Student: The target is a CYTH domain-containing protein from the Bacteroidota/Chlorobiota group.

Target sequence: MAQNLELKVRVNSHESFKKILKAISAEYKGVLLQKDTYYNYKKGLLKLRSVNGGFEFIKYLRDESADKRWSNYELIKITSQNAEEFLNDVFTVEAVVEKSRELYLYKNTRIHLDTVKSLGNFIELETVVDEKGQSDAEERYWEIFDLLNLSAYDEIKSSYRNLILKK

Starting nanobody sequence: QVQLVETGGGSVQAGDSLTLSCAASERINSNFTMGWYRQVPGKEREPVAALIVKIDFTNYADSVEGRFTISRDNAKNTMYLRMSSLKPEDTAVYYCAANKRISPGERKKYWGQGTQVTVSS

Here is the predicted structure of the unmutated complex.
Amino acid sequence: MAQNLELKVRVNSHESFKKILKAISAEYKGVLLQKDTYYNYKKGLLKLRSVNGGFEFIKYLRDESADKRWSNYELIKITSQNAEEFLNDVFTVEAVVEKSRELYLYKNTRIHLDTVKSLGNFIELETVVDEKGQSDAEERYWEIFDLLNLSAYDEIKSSYRNLILKK
Amino acid sequence: QVQLVETGGGSVQAGDSLTLSCAASERINSNFTMGWYRQVPGKEREPVAALIVKIDFTNYADSVEGRFTISRDNAKNTMYLRMSSLKPEDTAVYYCAANKRISPGERKKYWGQGTQVTVSS
């Protein structure tokens, strides 16, 4: 099972971070426009993800021990254009998370510059632990953490879904 | 361990310039990210400018871009914030900060005591 080192921080703007990413020659990977519709589901999380004209219907089993990144999930791809209308009619919509995500890559760490409707601007880091092991991943994670000066910001432990629900 | 002492604050008129200094008690090397923050009463402290020593890179908050310049003098272990075209909304307590890498998973953040900048219309 793959493990990731992850971080989310709230920021005021992405522009200063884009300048840093350019200065360190981070690889720009593009913009993803994502809409996640979360449905009422008693066994865990159930969501429909809309990305670039496609849909993914995703089920996560709830981890009772923690607010956990490693829970198992199952995914069905949906190509029908009416997926959102159909599922919103069948299920009760609990939350909607709409975001614009600019993706950069630096030494195999994913840097997400997120603008989330109603929540504002965020930066997420995701460093995959690969065959080089945990210590290598930690070194790569902390390098980009320091380069972006992320110690200047408080970590957000909550998901965007939970932040929306608290509003 | 790291002591930071700000000087140079004061009262000025809108449009004036002012330079803040931050003297550090040890050599500022690639393990440091240095920065200036400010705080208006009743609001959270916000970043203003940063110097990422490892790559010798400076960045700024949008609200001060083009008006403020961060720099340093390595011989004096001193960081500066040159503030030009000051506006009343720049009125705040300004703090020098250092984030020092101790080990791969350990950082320590140090703050100065702050210096008041007041900009009158």
């Amino acid at each position: 099972m793959a493990q990731n080192l992850e971080l989310k921080v709230r920021v005021n703007s992405h522009e200063s971070f884009k300048k840093i990413l350019k200065a360190i020659s981070a690889e720009y990977k593009g913009v993803l426009l994502q809409k996640d519709t979360y449905y009422n589901y008693k066994k865990g999380l159930l969501k429909l993800r809309s990305v670039n004209g496609g849909f993914e219907f995703i089920k996560y089993l709830r981890d009772e021990s923690a607010d956990k990144r490693w829970s198992n999930y199952e995914l069905i791809k949906i190509t029908s254009q009416n997926a959102e209308e159909f599922l919103n009619d069948v299920f009760t919509v609990e939350a909607v998370v709409e975001k614009s995500r600019e993706l950069y890559l630096y030494k195999n760490t994913r840097i997400h510059l997120d603008t989330v409707k109603s929540l504002g601007n965020f930066i997420e880091l995701e460093t995959v632990v690969d065959e080089k092991g945990q210590s290598d991943a930690e070194e790569r994670y902390w390098e980009i953490f320091d380069l972006l000066n992320l110690s200047a910001y408080d970590e957000i432990k909550s998901s965007y879904r939970n932040l929306i629900l608290k509003k | 361990q790291v002591q930071l002492v700000e000087t140079g604050g004061g009262s000025v008129q809108a449009g004036d310039s002012l330079t803040l200094s931050c003297a550090a008690s040890e050599r500022i090397n690639s393990n440091f990210t240095m920065g200036w923050y400010r705080q208006v009463p009743g609001k959270e402290r916000e970043p203003v400018a940063a110097l990422i020593v490892k790559i010798d890179f400076t960045n700024y908050a949008d609200s001060v871009e083009g008006r403020f310049t961060i720099s340093r003098d390595n011989a004096k272990n001193t960081m500066y914030l040159r503030m030009s075209s000051l506006k009343p909304e720049d009125t705040a307590v300004y703090y020098c900060a250092a984030n020092k890498r101790i080990s791969p998973g350990e950082r320590k953040k140090y703050w100065g005591q702050g210096t008041q900048v007041t900009v009158s219309s």

Tutor: All structures and outcomes here are computed, so any verdict on binding describes a modelled interface that no experiment has checked.

Student: Numbering sequentially along each chain, what does p.Lys109Asn do in the nanobody's CDR3?

Tutor: Predicted affinity decreases. In the parent sequence, Lys109 only grazes the target's Ser151 and Ala152, yet with asparagine the complex has no reliable pose. Such light contact hardly explains the loss, though lysine's reach or charge may matter.

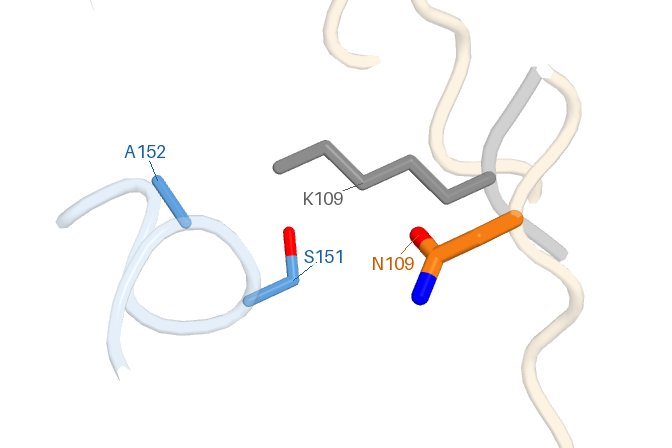
The p.Lys109Asn change beside target Ser151 and Ala152, with the old side chain in gray, the new one in orange and target residues in blue. Only one of the repeated predictions is pictured each time, with dashes for its possible hydrogen bonds; the text goes by what most predictions agree on, which may be fewer bonds.

Student: How about p.Gly105Asp, in the same loop?

Tutor: That candidate underperforms in silico. Gly105 lightly brushes the target's Trp142, and the aspartate version cannot be placed with confidence. The target helix there carries Glu138 and Glu139, so an added negative charge is plausibly repelled.

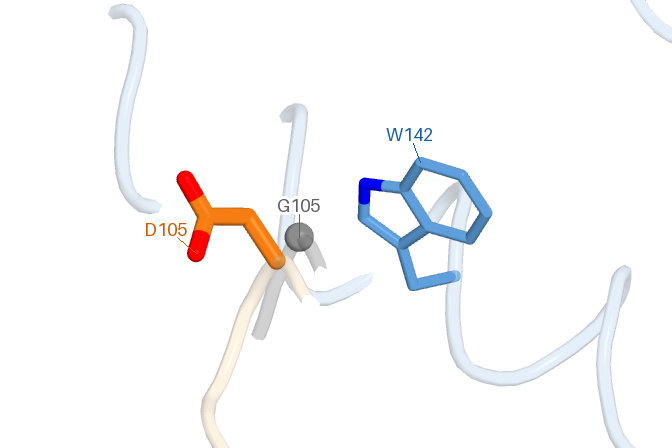
The p.Gly105Asp change, shown with target Trp142.

Student: What happens with p.Thr33Ser in CDR1?

Tutor: It lowers predicted affinity. Thr33 rests against Asn149, in a target loop, whereas serine leaves the binding pose uncertain. Serine keeps the hydroxyl but lacks the methyl group, which suggests that threonine's branched shape helps it fit.

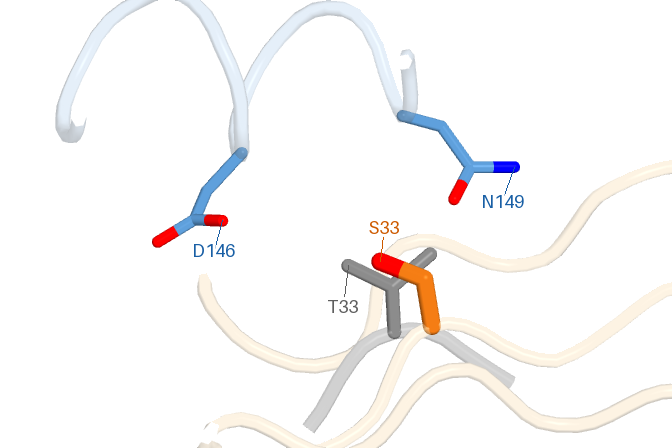
The p.Thr33Ser change near target Asp146 and Asn149.

Student: And p.Phe57Asp in CDR2?

Tutor: Predicted affinity decreases sharply. Phe57 lies against Lys19, Ile20 and Ala23 on a target helix, and no dependable pose emerges with aspartate. Although Lys19 might seem a partner for an acid, the surface is largely hydrophobic, and stripping water from a carboxylate there is probably costly.

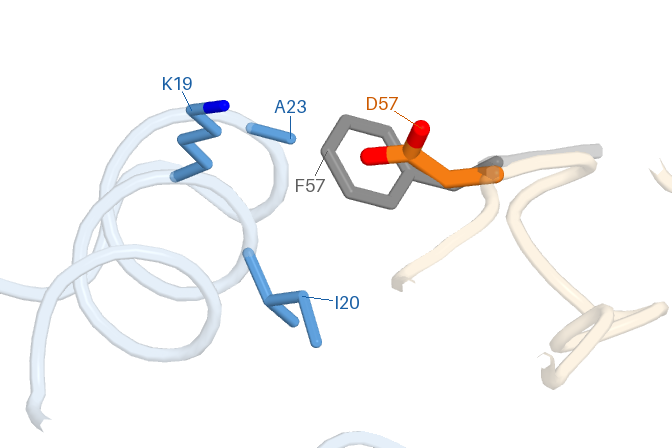
The p.Phe57Asp change facing target Lys19, Ile20 and Ala23.

Student: What about p.Phe57Tyr?

Tutor: This also underperforms the parent sequence in silico, though less severely. Phenylalanine's packing on that helix again gives way to an uncertain pose. Tyrosine adds only a hydroxyl, so I infer that the spot tolerates extra polarity or extra length poorly.

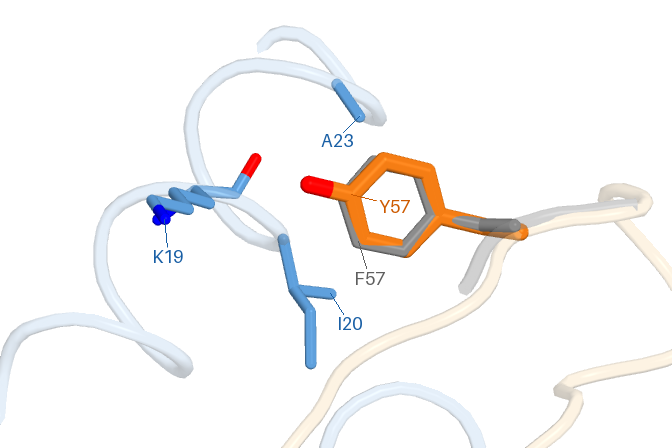
The p.Phe57Tyr change alongside target Lys19, Ile20 and Ala23.

Student: How does p.Gly105Phe fare?

Tutor: Predicted affinity is about the same. Where glycine skimmed the target's Trp142, phenylalanine leans on Glu138. There is evidently room for a large side chain, but a ring against a charged, water-loving residue may offer little. The parent sequence keeps glycine.

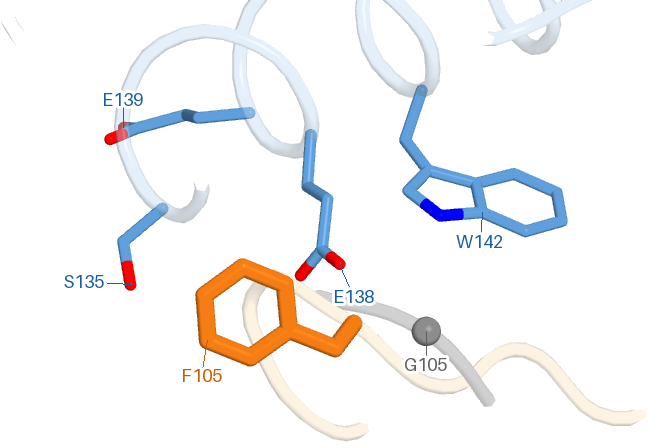
The p.Gly105Phe change among target Ser135, Glu138, Glu139 and Trp142.

Student: What does p.Ile52Val do in CDR2?

Tutor: It comes out roughly level in silico. Ile52 contacts the target's Ile20 and Leu147, while the shorter valine contacts Asp146 and Leu147.

The rest of the interface shifts too. The nanobody's Pro47, Ala50 and Phe57 gain packing on the target's Ala152, Asn149 and Ile24, respectively. Meanwhile, its Thr33 leaves Asn149, Phe57 leaves Lys19, and Lys54 loses a salt bridge to target Glu143. The gains and losses seem to cancel, and isoleucine stays.

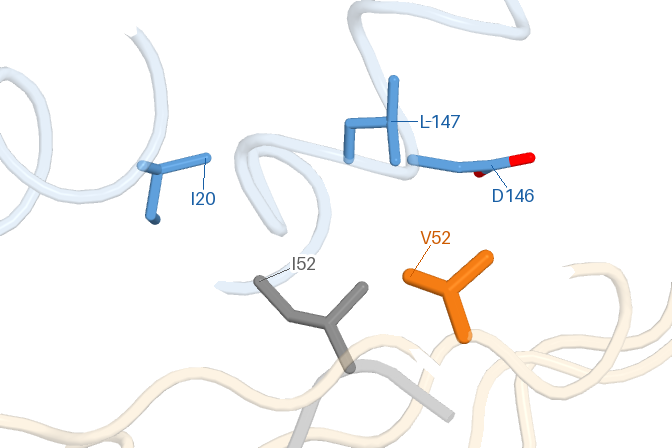
The p.Ile52Val change with target Ile20, Asp146 and Leu147.

Student: What comes of p.Arg107Tyr in CDR3?

Tutor: Predicted affinity falls. Arg107 packs against the target's Trp142 and forms a salt bridge with Asp146; with tyrosine, the model settles on no trustworthy arrangement. Arginine suits this pair because it offers both a flat surface and a positive charge. Tyrosine could supply the surface but not the charge, which is the likely problem.

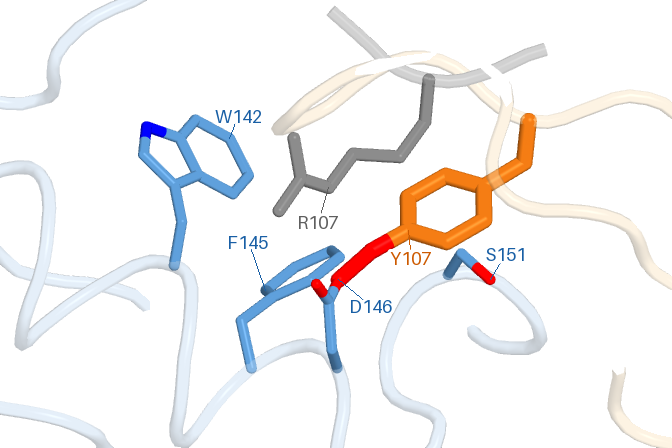
The p.Arg107Tyr change near target Trp142, Phe145, Asp146 and Ser151.

Student: And p.Gly105Ser?

Tutor: Predicted affinity increases, and this candidate becomes the parent sequence. Glycine just reached the target's Trp142, and serine lightly touches both Trp142 and Glu138. Those contacts are too faint to explain much. Serine may modestly restrain the loop while suiting polar surroundings, without aspartate's charge or phenylalanine's hydrophobic bulk.

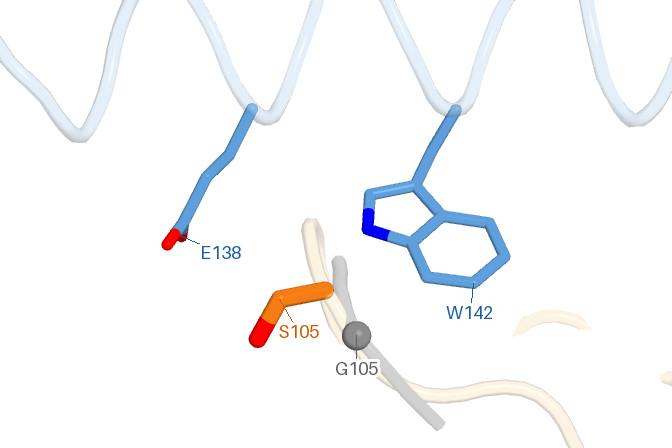
The p.Gly105Ser change beside target Glu138 and Trp142.

Student: With Ser105 in place, what does p.Phe57Val do?

Tutor: It outperforms the parent sequence in silico and is carried forward. Phenylalanine packed on the target's Lys19, Ile20 and Ala23, whereas valine only brushes Ile20 and Ala23. Target Ile20 also changes partners, gaining the nanobody's Asn59 and losing Ile52.

Reduced contact at position 57 cannot itself explain the gain. Perhaps a compact side chain lets CDR2 settle better against the helix. Taken with aspartate and tyrosine, the result suggests that being nonpolar matters more here than being aromatic.

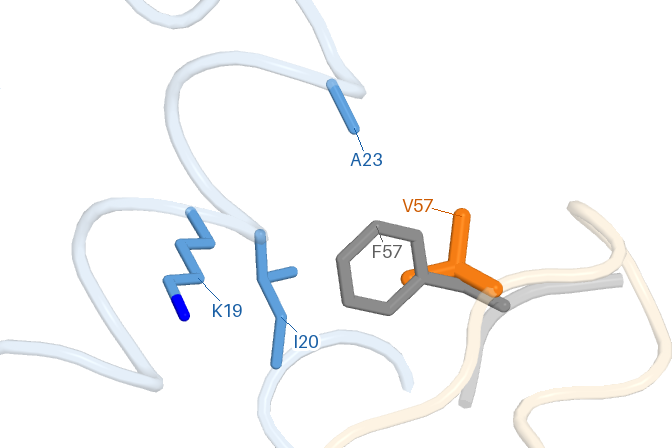
The p.Phe57Val change against target Lys19, Ile20 and Ala23.

Student: How does p.Lys54Leu turn out in CDR2?

Tutor: Predicted affinity decreases. Lys54 forms a salt bridge with the target's Glu143, while leucine makes no lasting contact with the target. Leucine has no charge to offer the glutamate and apparently finds no hydrophobic surface to compensate.

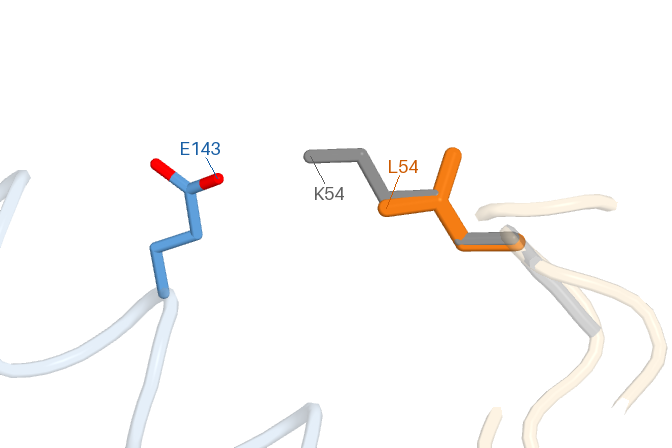
The p.Lys54Leu change opposite target Glu143.

Student: What if p.Ile52Val is made in the present parent sequence?

Tutor: This time it underperforms in silico. Both isoleucine and valine pack on the target's Leu147, and the valine candidate even adds a contact between its Ala50 and target Asn149, so the contacts do not account for the drop. The change was neutral before Ser105 and Val57 arrived. Possibly, with position 57 already smaller, trimming a second side chain leaves the hydrophobic patch underfilled.

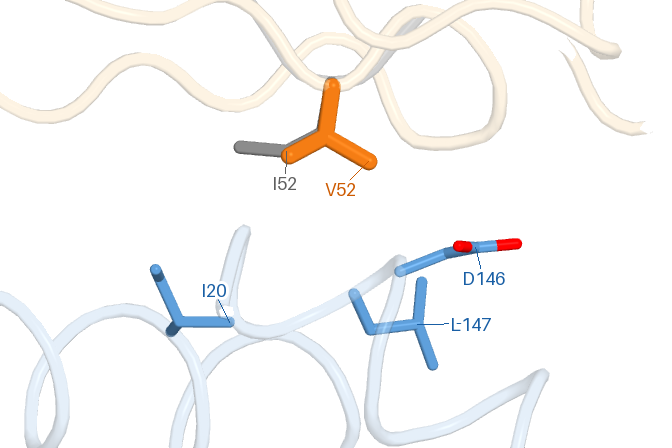
The p.Ile52Val change near target Ile20, Asp146 and Leu147.

Student: What about p.Thr33Tyr?

Tutor: Predicted affinity drops steeply. Threonine sits against the target's Asn149, and with tyrosine no convincing pose remains. The large ring probably crowds the interface. Since the smaller serine also does worse, this position seems to need something close to threonine's size and shape.

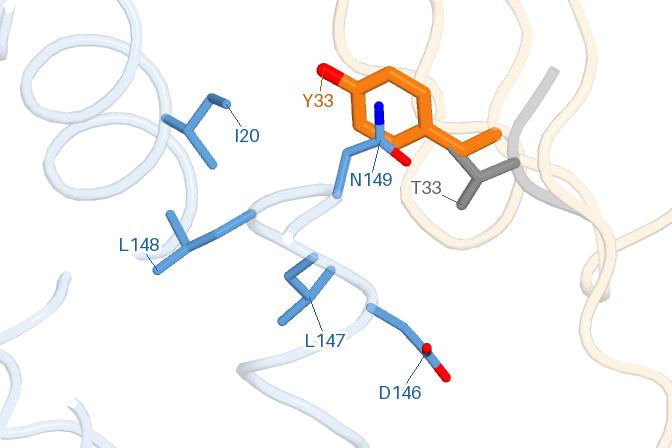
The p.Thr33Tyr change among target Ile20, Asp146, Leu147, Leu148 and Asn149.

Student: What is the effect of p.Ser105Pro?

Tutor: The candidate underperforms in silico. Serine lightly touches the target's Glu138 and Trp142, and proline packs more firmly on Trp142. However, the nanobody's Lys109 loses the hydrogen bond it makes to target Ser151 in this parent sequence. Proline restricts the backbone, so it may reshape CDR3, gaining a local contact at a cost farther along the loop.

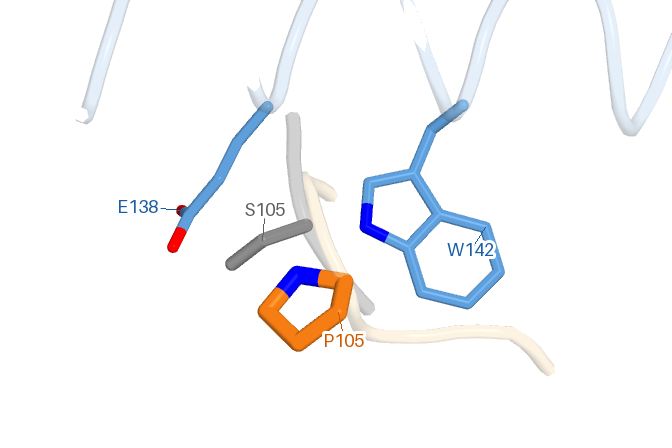
The p.Ser105Pro change with target Glu138 and Trp142.

Student: And p.Asn59Ile in CDR2?

Tutor: Predicted affinity increases greatly, making this the new parent sequence. Asparagine packed on the target's Ile20, and isoleucine packs on both Ser16 and Ile20. Replacing a polar amide with a branched hydrocarbon probably makes a better match for Ile20.

New hydrogen bonds appear as well. The nanobody's Thr58 and Tyr60 form backbone hydrogen bonds with target Lys19 and Ser16, respectively, and its Asn99 bonds to target Asp146. The salt bridge between nanobody Glu65 and target Lys19 is lost. This pattern suggests that the whole stretch around position 59 seats more snugly against the helix.

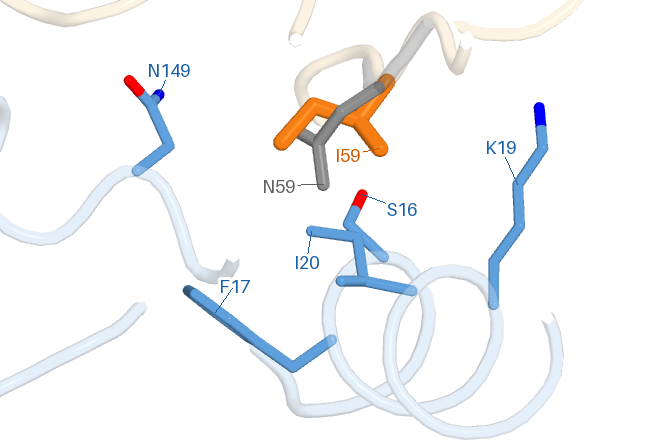
The p.Asn59Ile change near target Ser16, Phe17, Lys19, Ile20 and Asn149.

Student: Which design is best overall?

Tutor: The one carrying p.Phe57Val + p.Asn59Ile + p.Gly105Ser. It far outperforms the starting nanobody in silico, and its interface is predicted with confidence.

Final sequence: QVQLVETGGGSVQAGDSLTLSCAASERINSNFTMGWYRQVPGKEREPVAALIVKIDVTIYADSVEGRFTISRDNAKNTMYLRMSSLKPEDTAVYYCAANKRISPSERKKYWGQGTQVTVSS

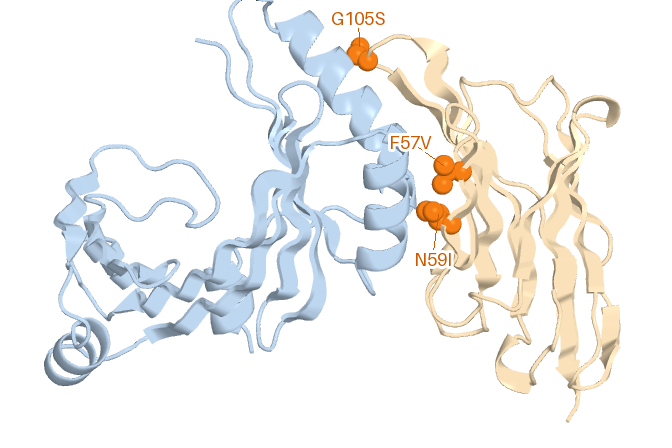
The whole final complex, with the target in pale blue, the nanobody in pale orange and the side chains that differ from the start as orange spheres.

Student: So what does this target want from a binder?

Tutor: The predictions favor hydrophobic, aliphatic side chains over the patch formed by target Ile20, Ala23, Ile24 and Leu147. The nanobody supplies Ile52, Ile55 and Ile59, with compact Val57 at the edge and backbone hydrogen bonds from Thr58 and Tyr60 alongside. Isoleucine at 59 gives the largest predicted gain.

Along the target's acidic helix, they favor positive charges: Lys54 for Glu143, and Arg107 for Asp146 and the neighboring Trp142. Small, neutral serine does best of the residues tried at nanobody position 105. Farther along the target, Asn149 is met by Thr33, and Ser151 by Asn99 and the hydrogen bonds of Lys109. The framework's Tyr37 and Pro47 cover target Ala152, though neither is varied here.

The predictions disfavor aspartate or tyrosine at nanobody position 57, aspartate or proline at 105, and shrinking or enlarging Thr33. They also argue against shortening Ile52 in the Val57 and Ser105 background, and against giving up the basic side chains at 54, 107 and 109.